The target is thiol reductase thioredoxin from Ligilactobacillus salivarius.

Target sequence: MYNYFRNYQYKKRIKKCEKLKEISIHQFKDLLNNEKKEFVLLGRPNCIYCRKYLPKIISSLEKNNISAYYLNVEEIPVEEGKEMFDKIKIEWLPSLIWIRSKNKVEILNTYSSSSAISLWLKGTLQLK

Starting minibinder sequence: QTYSANMSNAEAVEATRELIARAERGEISVEEALRIALSYNERMDMDAEEFEALFNGDDEVKLGLLYVTLEDAEWDLEAELDN

Predicted structure:
């Protein structure tokens, strides 16, 4: 009961945020292969830190007028997900990343405050 | 207008705490308190039939959902204050 309720709240936040657009694993692979310099949030509803930090991530995206894609990793076969995320060195969820090239991403290293996330977003955009 | 879209995060947290207190005192039903709390800032957008089907439990379960709702509102407030 509580997990279903929490998952519903998480998914609703994703859908309501105009700065987030949910994508499939195939769309994410296309972004990587085409070296699209975009932000992507990796997460899953059944993850306490994903739920806890989502409001701060959304606040930072909205304040800075920055858009990102969202990828729900629960819909990916475990082996496929592990292989792909090992290649780009994703070790934790949530992960807010910026695609630099096919096999290289910049990864946010703190989710503790909306202001820290905002500084990272703005600083990373200057690499574009 | 039947929605509460003009509520600040601080107001939603305080109002949800009051709903929990009133429900625990028996002044309103736990189900009604939960329905009201979920209406704040459109936190959960479902009709009464959908709500009942999803949360078919006793008052103890629904009271627990009220505390989860409070936690979610507190995370919104924290995100706002961090900015």
């Amino acid at each position: 009961m509580y997990n279903y309720f929490r998952n519903y709240q998480y998914k609703k936040r994703i859908k309501k945020c105009e700065k987030l657009k949910e994508i499939s694993i195939h769309q994410f692979k296309d972004l990587l292969n085409n070296e699209k310099k975009e932000f992507v949030l990796l997460g899953r509803p059944n993850c306490i830190y994903c739920r806890k930090y989502l409001p701060k991530i959304i606040s930072s995206l909205e304040k800075n007028n920055i858009s990102a894609y969202y990828l729900n990793v629960e819909e990916i076969p475990v082996e496929e997900g592990k292989e792909m995320f090992d290649k780009i060195k994703i070790e934790w969820l949530p992960s807010l990343i910026w695609i630099r090239s096919k096999n290289k991403v910049e990864i946010l290293n703190t989710y503790s405050s909306s202001s820290a996330i905002s500084l990272w977003l703005k600083g990373t955009l200057q690499l574009k | 207008q039947t929605y509460s879209a003009n509520m600040s995060n601080a107001e939603a947290v305080e109002a949800t705490r009051e709903l929990i207190a009133r429900a625990e005192r028996g002044e309103i039903s736990v189900e009604e308190a939960l329905r009201i709390a979920l209406s704040y800032n459109e936190r959960m957008d479902m009709d009464a039939e959908e709500f009942e089907a999803l949360f078919n439990g006793d008052d103890e379960v629904k009271l627990g959902l009220l505390y989860v709702t409070l936690e979610d509102a507190e995370w919104d407030l924290e995100a706002e204050l961090d900015n």

All structures and binding outcomes described here are computational predictions, and none comes from an experiment.

## Step 1: E42D

E42D appears inconsequential for predicted binding. In a binder loop, E42 forms a backbone hydrogen bond with target K16, whereas the shorter D42 only grazes target K12 and K16. That bond seems dispensable. The starting design remains the template, the best design so far and the basis for the next mutation.

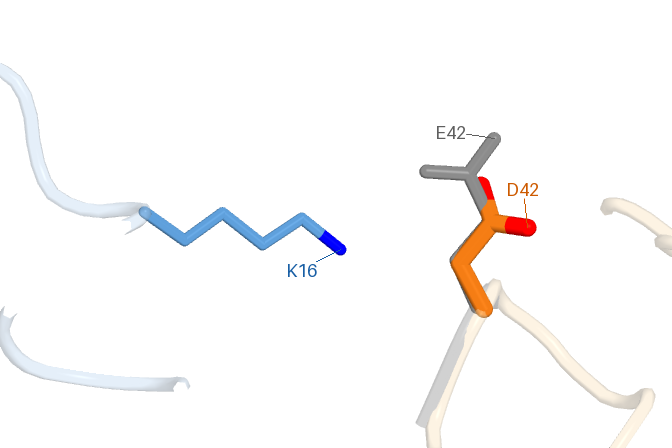
E42D near target K16, with the old side chain in gray, the new one in orange and target residues in blue. In every panel, a dashed line is a polar contact in that particular model; only those that persist from model to model count as bonds in the text.

## Step 2: L65E

Set against the template, the L65E variant is far inferior in predicted binding. L65, in binder helix 4, rests against target Y2 and F5, and with glutamate there the complex cannot be modelled reliably. A charged group is probably a poor partner for these aromatic rings. L65 stays.

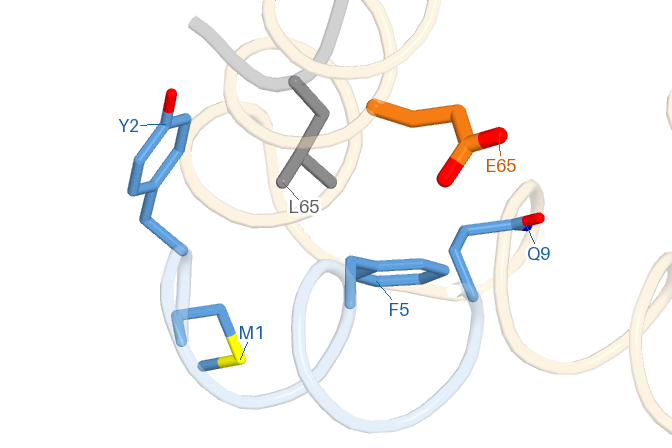
L65E with target M1, Y2, F5 and Q9.

## Step 3: D72V

If the binder undergoes D72V, its complex with the target is expected to form more readily. D72, in helix 4, lies against target Q9 and makes a salt bridge and a backbone hydrogen bond with target R13. Valine keeps only the Q9 contact.

Elsewhere, binder E42 and D45 gain backbone hydrogen bonds to target K12, and binder E50 hydrogen bonds to target Y4. Binder L38 and M44 leave target F5, while binder R43 moves away from the like-charged target R13. These adjustments may outweigh the lost salt bridge. The variant becomes the template.

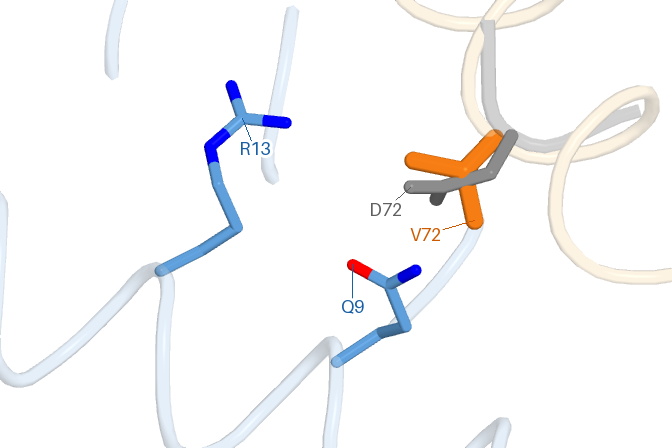
D72V with target Q9 and R13.

## Step 4: G64A

G64A appears detrimental to predicted binding. G64, in helix 4, only brushes target Y2, while alanine's methyl group reaches target M1, Y2 and F5. However, the binder shifts. Its D45 gains a salt bridge to target K16, but its E42, M46 and E50 lose contacts with target K12, Y8 and Y4, respectively. The shift may cost more than the added packing returns, and the template is unchanged.

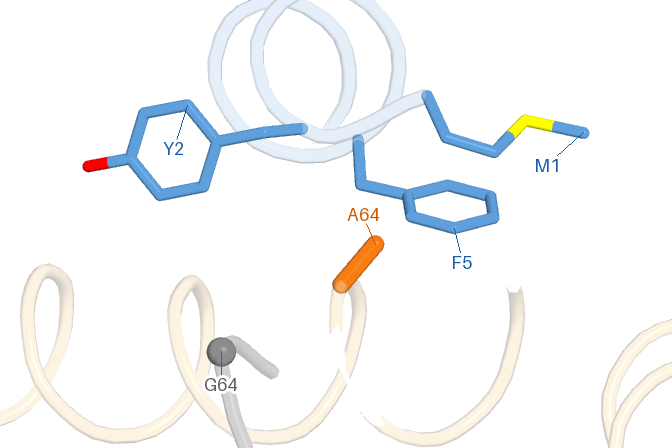
G64A with target M1, Y2 and F5.

## Step 5: E71F

The E71F variant falls far below the template in predicted binding. E71, in helix 4, forms a salt bridge with target R6, and the phenylalanine variant yields no dependable model of the complex. Loss of the charge pair is a likely cause. E71 is retained.

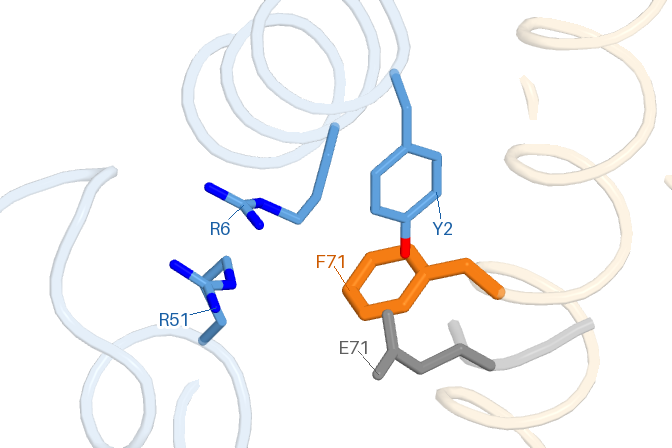
E71F with target Y2, R6 and R51.

## Step 6: T69A

With T69A, the complex is expected to form less readily. T69, in helix 4, makes only light contact with target Q9, and alanine has no consistent contact with the target. Even this marginal approach of threonine to the glutamine may be useful. The mutation is not kept.

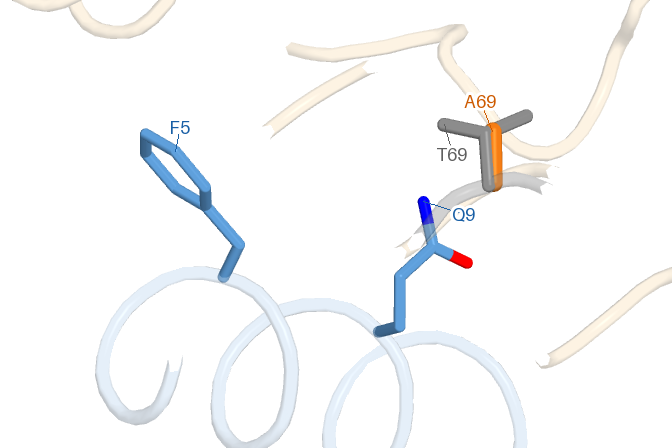
T69A with target F5 and Q9.

## Step 7: E50D

E50D appears to leave predicted binding about the same. E50, in helix 3, hydrogen bonds to target Y4 and lies against both Y4 and Y8. The shorter aspartate scarcely reaches either ring, and binder V72 loses contact with target Q9. The contacts do not explain why these losses are tolerated. The template keeps E50.

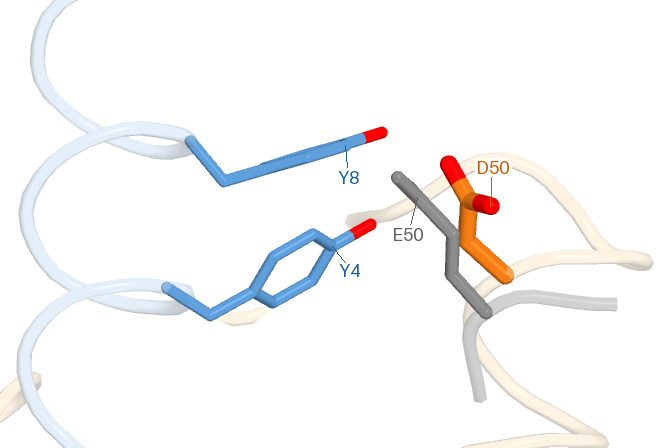
E50D with target Y4 and Y8.

## Step 8: V72T

Compared with the template, the V72T variant is superior in predicted binding. Threonine has much the same shape as valine but replaces a methyl group with a hydroxyl, and simple packing against target Q9 becomes a hydrogen bond. The progression from aspartate through valine to threonine suggests that this site suits a small neutral residue, preferably one that can pair with the glutamine amide. T72 enters the template.

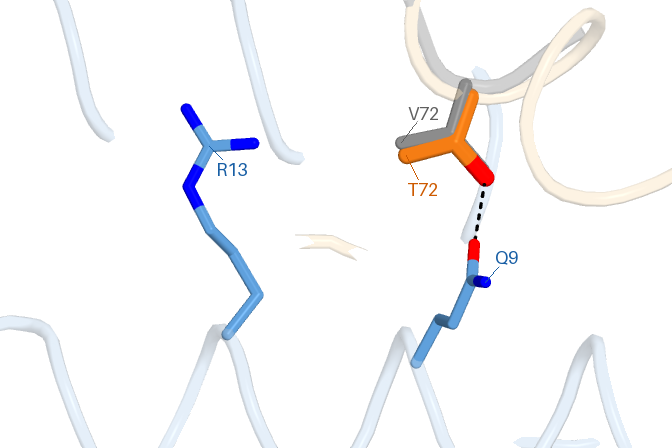
V72T with target Q9 and R13.

## Step 9: L54F

If the binder undergoes L54F, the complex is predicted to form less readily. L54, in helix 3, sits at the edge of target F5, and the larger phenylalanine presses against both Y4 and F5. Binder D45 gains a salt bridge to target K16, but binder E42 loses its backbone hydrogen bond to target K12, and binder M46 leaves target F5. The added bulk may unsettle the nearby loop. L54 stays.

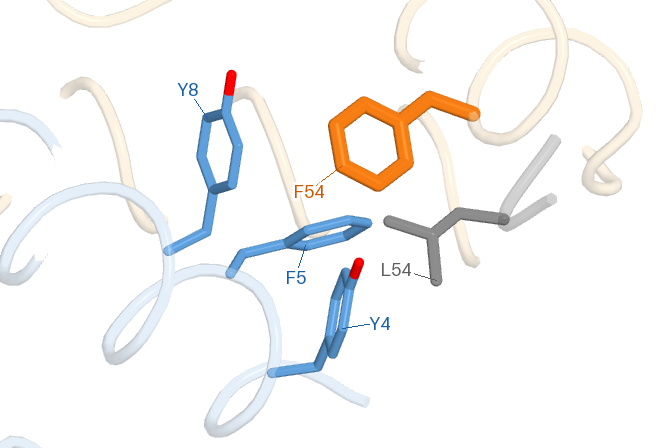
L54F with target Y4, F5 and Y8.

## Step 10: D45R

D45R appears strongly detrimental to predicted binding. This loop position keeps its backbone hydrogen bond to target K12, but now places a positive charge near the lysine, which is probably repulsive. Some packing is gained elsewhere, while binder E42, R43 and E50 lose hydrogen bonds to target K12, Q9 and Y4, respectively. D45 is retained.

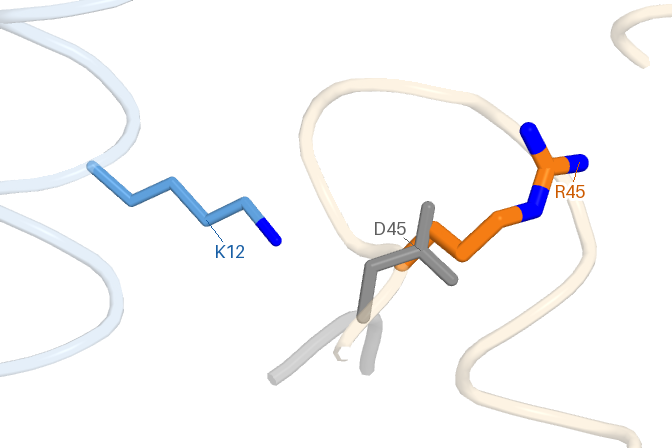
D45R with target K12.

## Step 11: T69A

On the template that carries T72, the T69A variant is far inferior in predicted binding. Here T69 hydrogen bonds to target Q9, whereas alanine only skims target F5 and Q9. Binder L65 and T72 gain packing, but binder E50, V61 and V68 lose theirs against target Y8, F5 and Y2, respectively. The penalty exceeds that in step 6, plausibly because a hydrogen bond is now at stake. T69 stays.

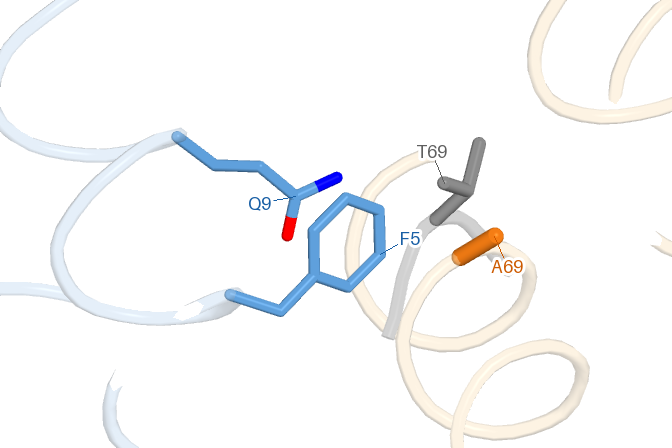
T69A with target F5 and Q9.

## Step 12: D47M

With D47M, the complex is expected to form far less readily. Both side chains at this loop position make only glancing contact with target Y8, so the direct contacts do not explain the result. Binder E42 loses its backbone hydrogen bond to target K12, and binder E50 its packing against target Y8. Aspartate may help to shape the loop ahead of helix 3. The mutation is dropped.

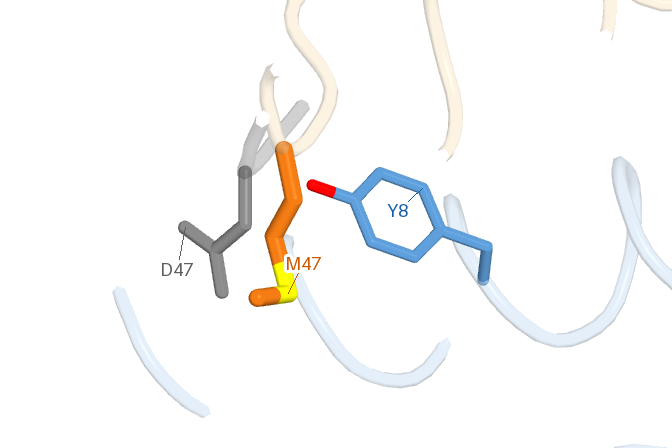
D47M with target Y8.

## Step 13: L65M

L65M appears highly detrimental to predicted binding. Methionine meets target F5 as leucine does, but the surrounding contacts rearrange. Binder E42 moves its backbone hydrogen bond from target K12 to K16, and binder R43 and E50 lose their bonds to target Q9 and Y4, although the loop gains some packing. Together with step 2, this suggests that leucine's branched shape matters as well as its nonpolar character. The template is unchanged.

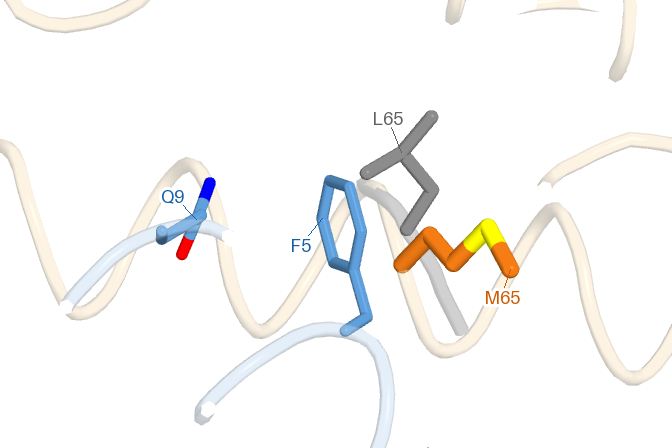
L65M with target F5 and Q9.

## Step 14: E71Q

Set against the template, the E71Q variant is far inferior in predicted binding. Glutamine is close to glutamate in size but cannot form the salt bridge with target R6, and no reliable binding arrangement emerges. Since phenylalanine has the same effect, the negative charge is probably what this position requires. E71 stays.

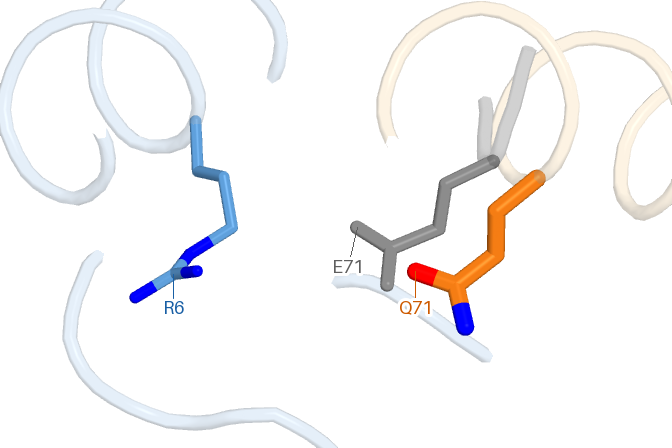
E71Q with target R6.

## Step 15: A79I

If the binder undergoes A79I, the complex is predicted to form far less readily. A79, in helix 4, nestles against target P55 and K56 and makes a backbone hydrogen bond with target S114. With isoleucine, the binder's placement becomes uncertain, possibly because the space is too tight for a branched side chain. A79 is retained.

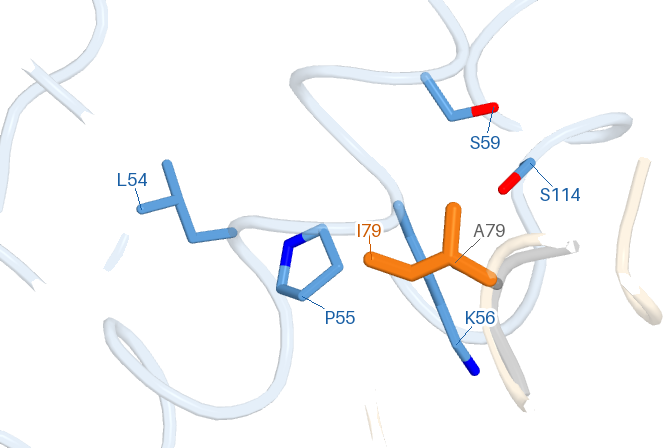
A79I, with the variant laid onto the template's pose, beside target L54, P55, K56, S59 and S114.

## Step 16: G64A

On the template that carries T72, G64A appears beneficial to predicted binding. Glycine only brushes target Y2 and F5, while alanine sits against both rings, this time without a notable shift of the binder. The template in step 4 differs only in having V72, so the threonine may steady the interface enough to accommodate the methyl group. A64 is carried forward.

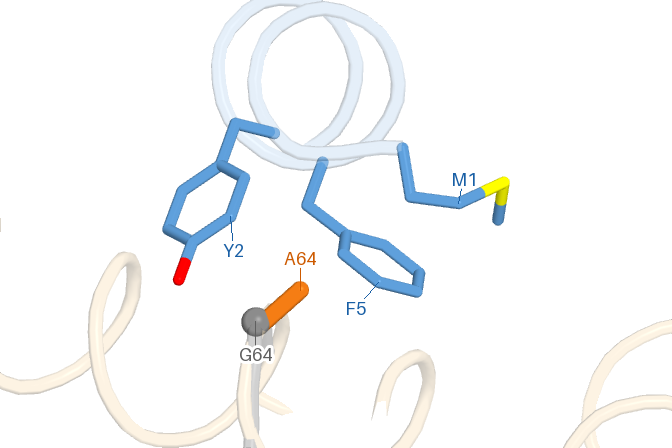
G64A with target M1, Y2 and F5.

## The resulting design

The best design carries G64A and D72T. Its predicted binding is far better than that of the starting design, and its interface is modelled with confidence.

Final sequence: QTYSANMSNAEAVEATRELIARAERGEISVEEALRIALSYNERMDMDAEEFEALFNGDDEVKLALLYVTLETAEWDLEAELDN

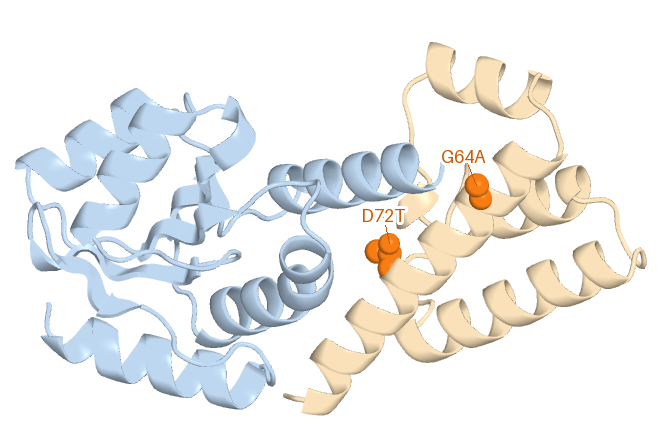
The final complex, with the target in pale blue, the binder in pale orange and the side chains that differ from the start as orange spheres.

## What the predictions favor

Binder helix 4 carries most of the modelled interface. The predictions favor compact nonpolar side chains over target M1, Y2 and F5, supplied by binder V61, A64, L65 and V68, with A64 helping only alongside T72. Target Q9 is best served by small hydroxyl-bearing residues at binder positions 69 and 72, and target R6 by a negative charge at binder position 71. A small residue is favored at binder position 79, against target P55 and K56.

Nearby, binder W75 lies against target R51 and K52, binder D76 pairs with target R13, and binder E78 and D82 pair with target K56, although no step tests these positions. In the binder loop, the predictions favor aspartate at position 45, facing target K12 and K16, and at position 47, beside target Y8. Binder positions 42 and 50 tolerate either acidic residue.

The predictions argue against added bulk at binder positions 54 and 79, a positive charge at 45, methionine at 47, glutamate or methionine at 65, and removal of the hydroxyl at 69 or the charge at 71. They also caution against judging a mutation by its own contacts alone, since the same methyl group can help or hurt depending on the rest of the binder.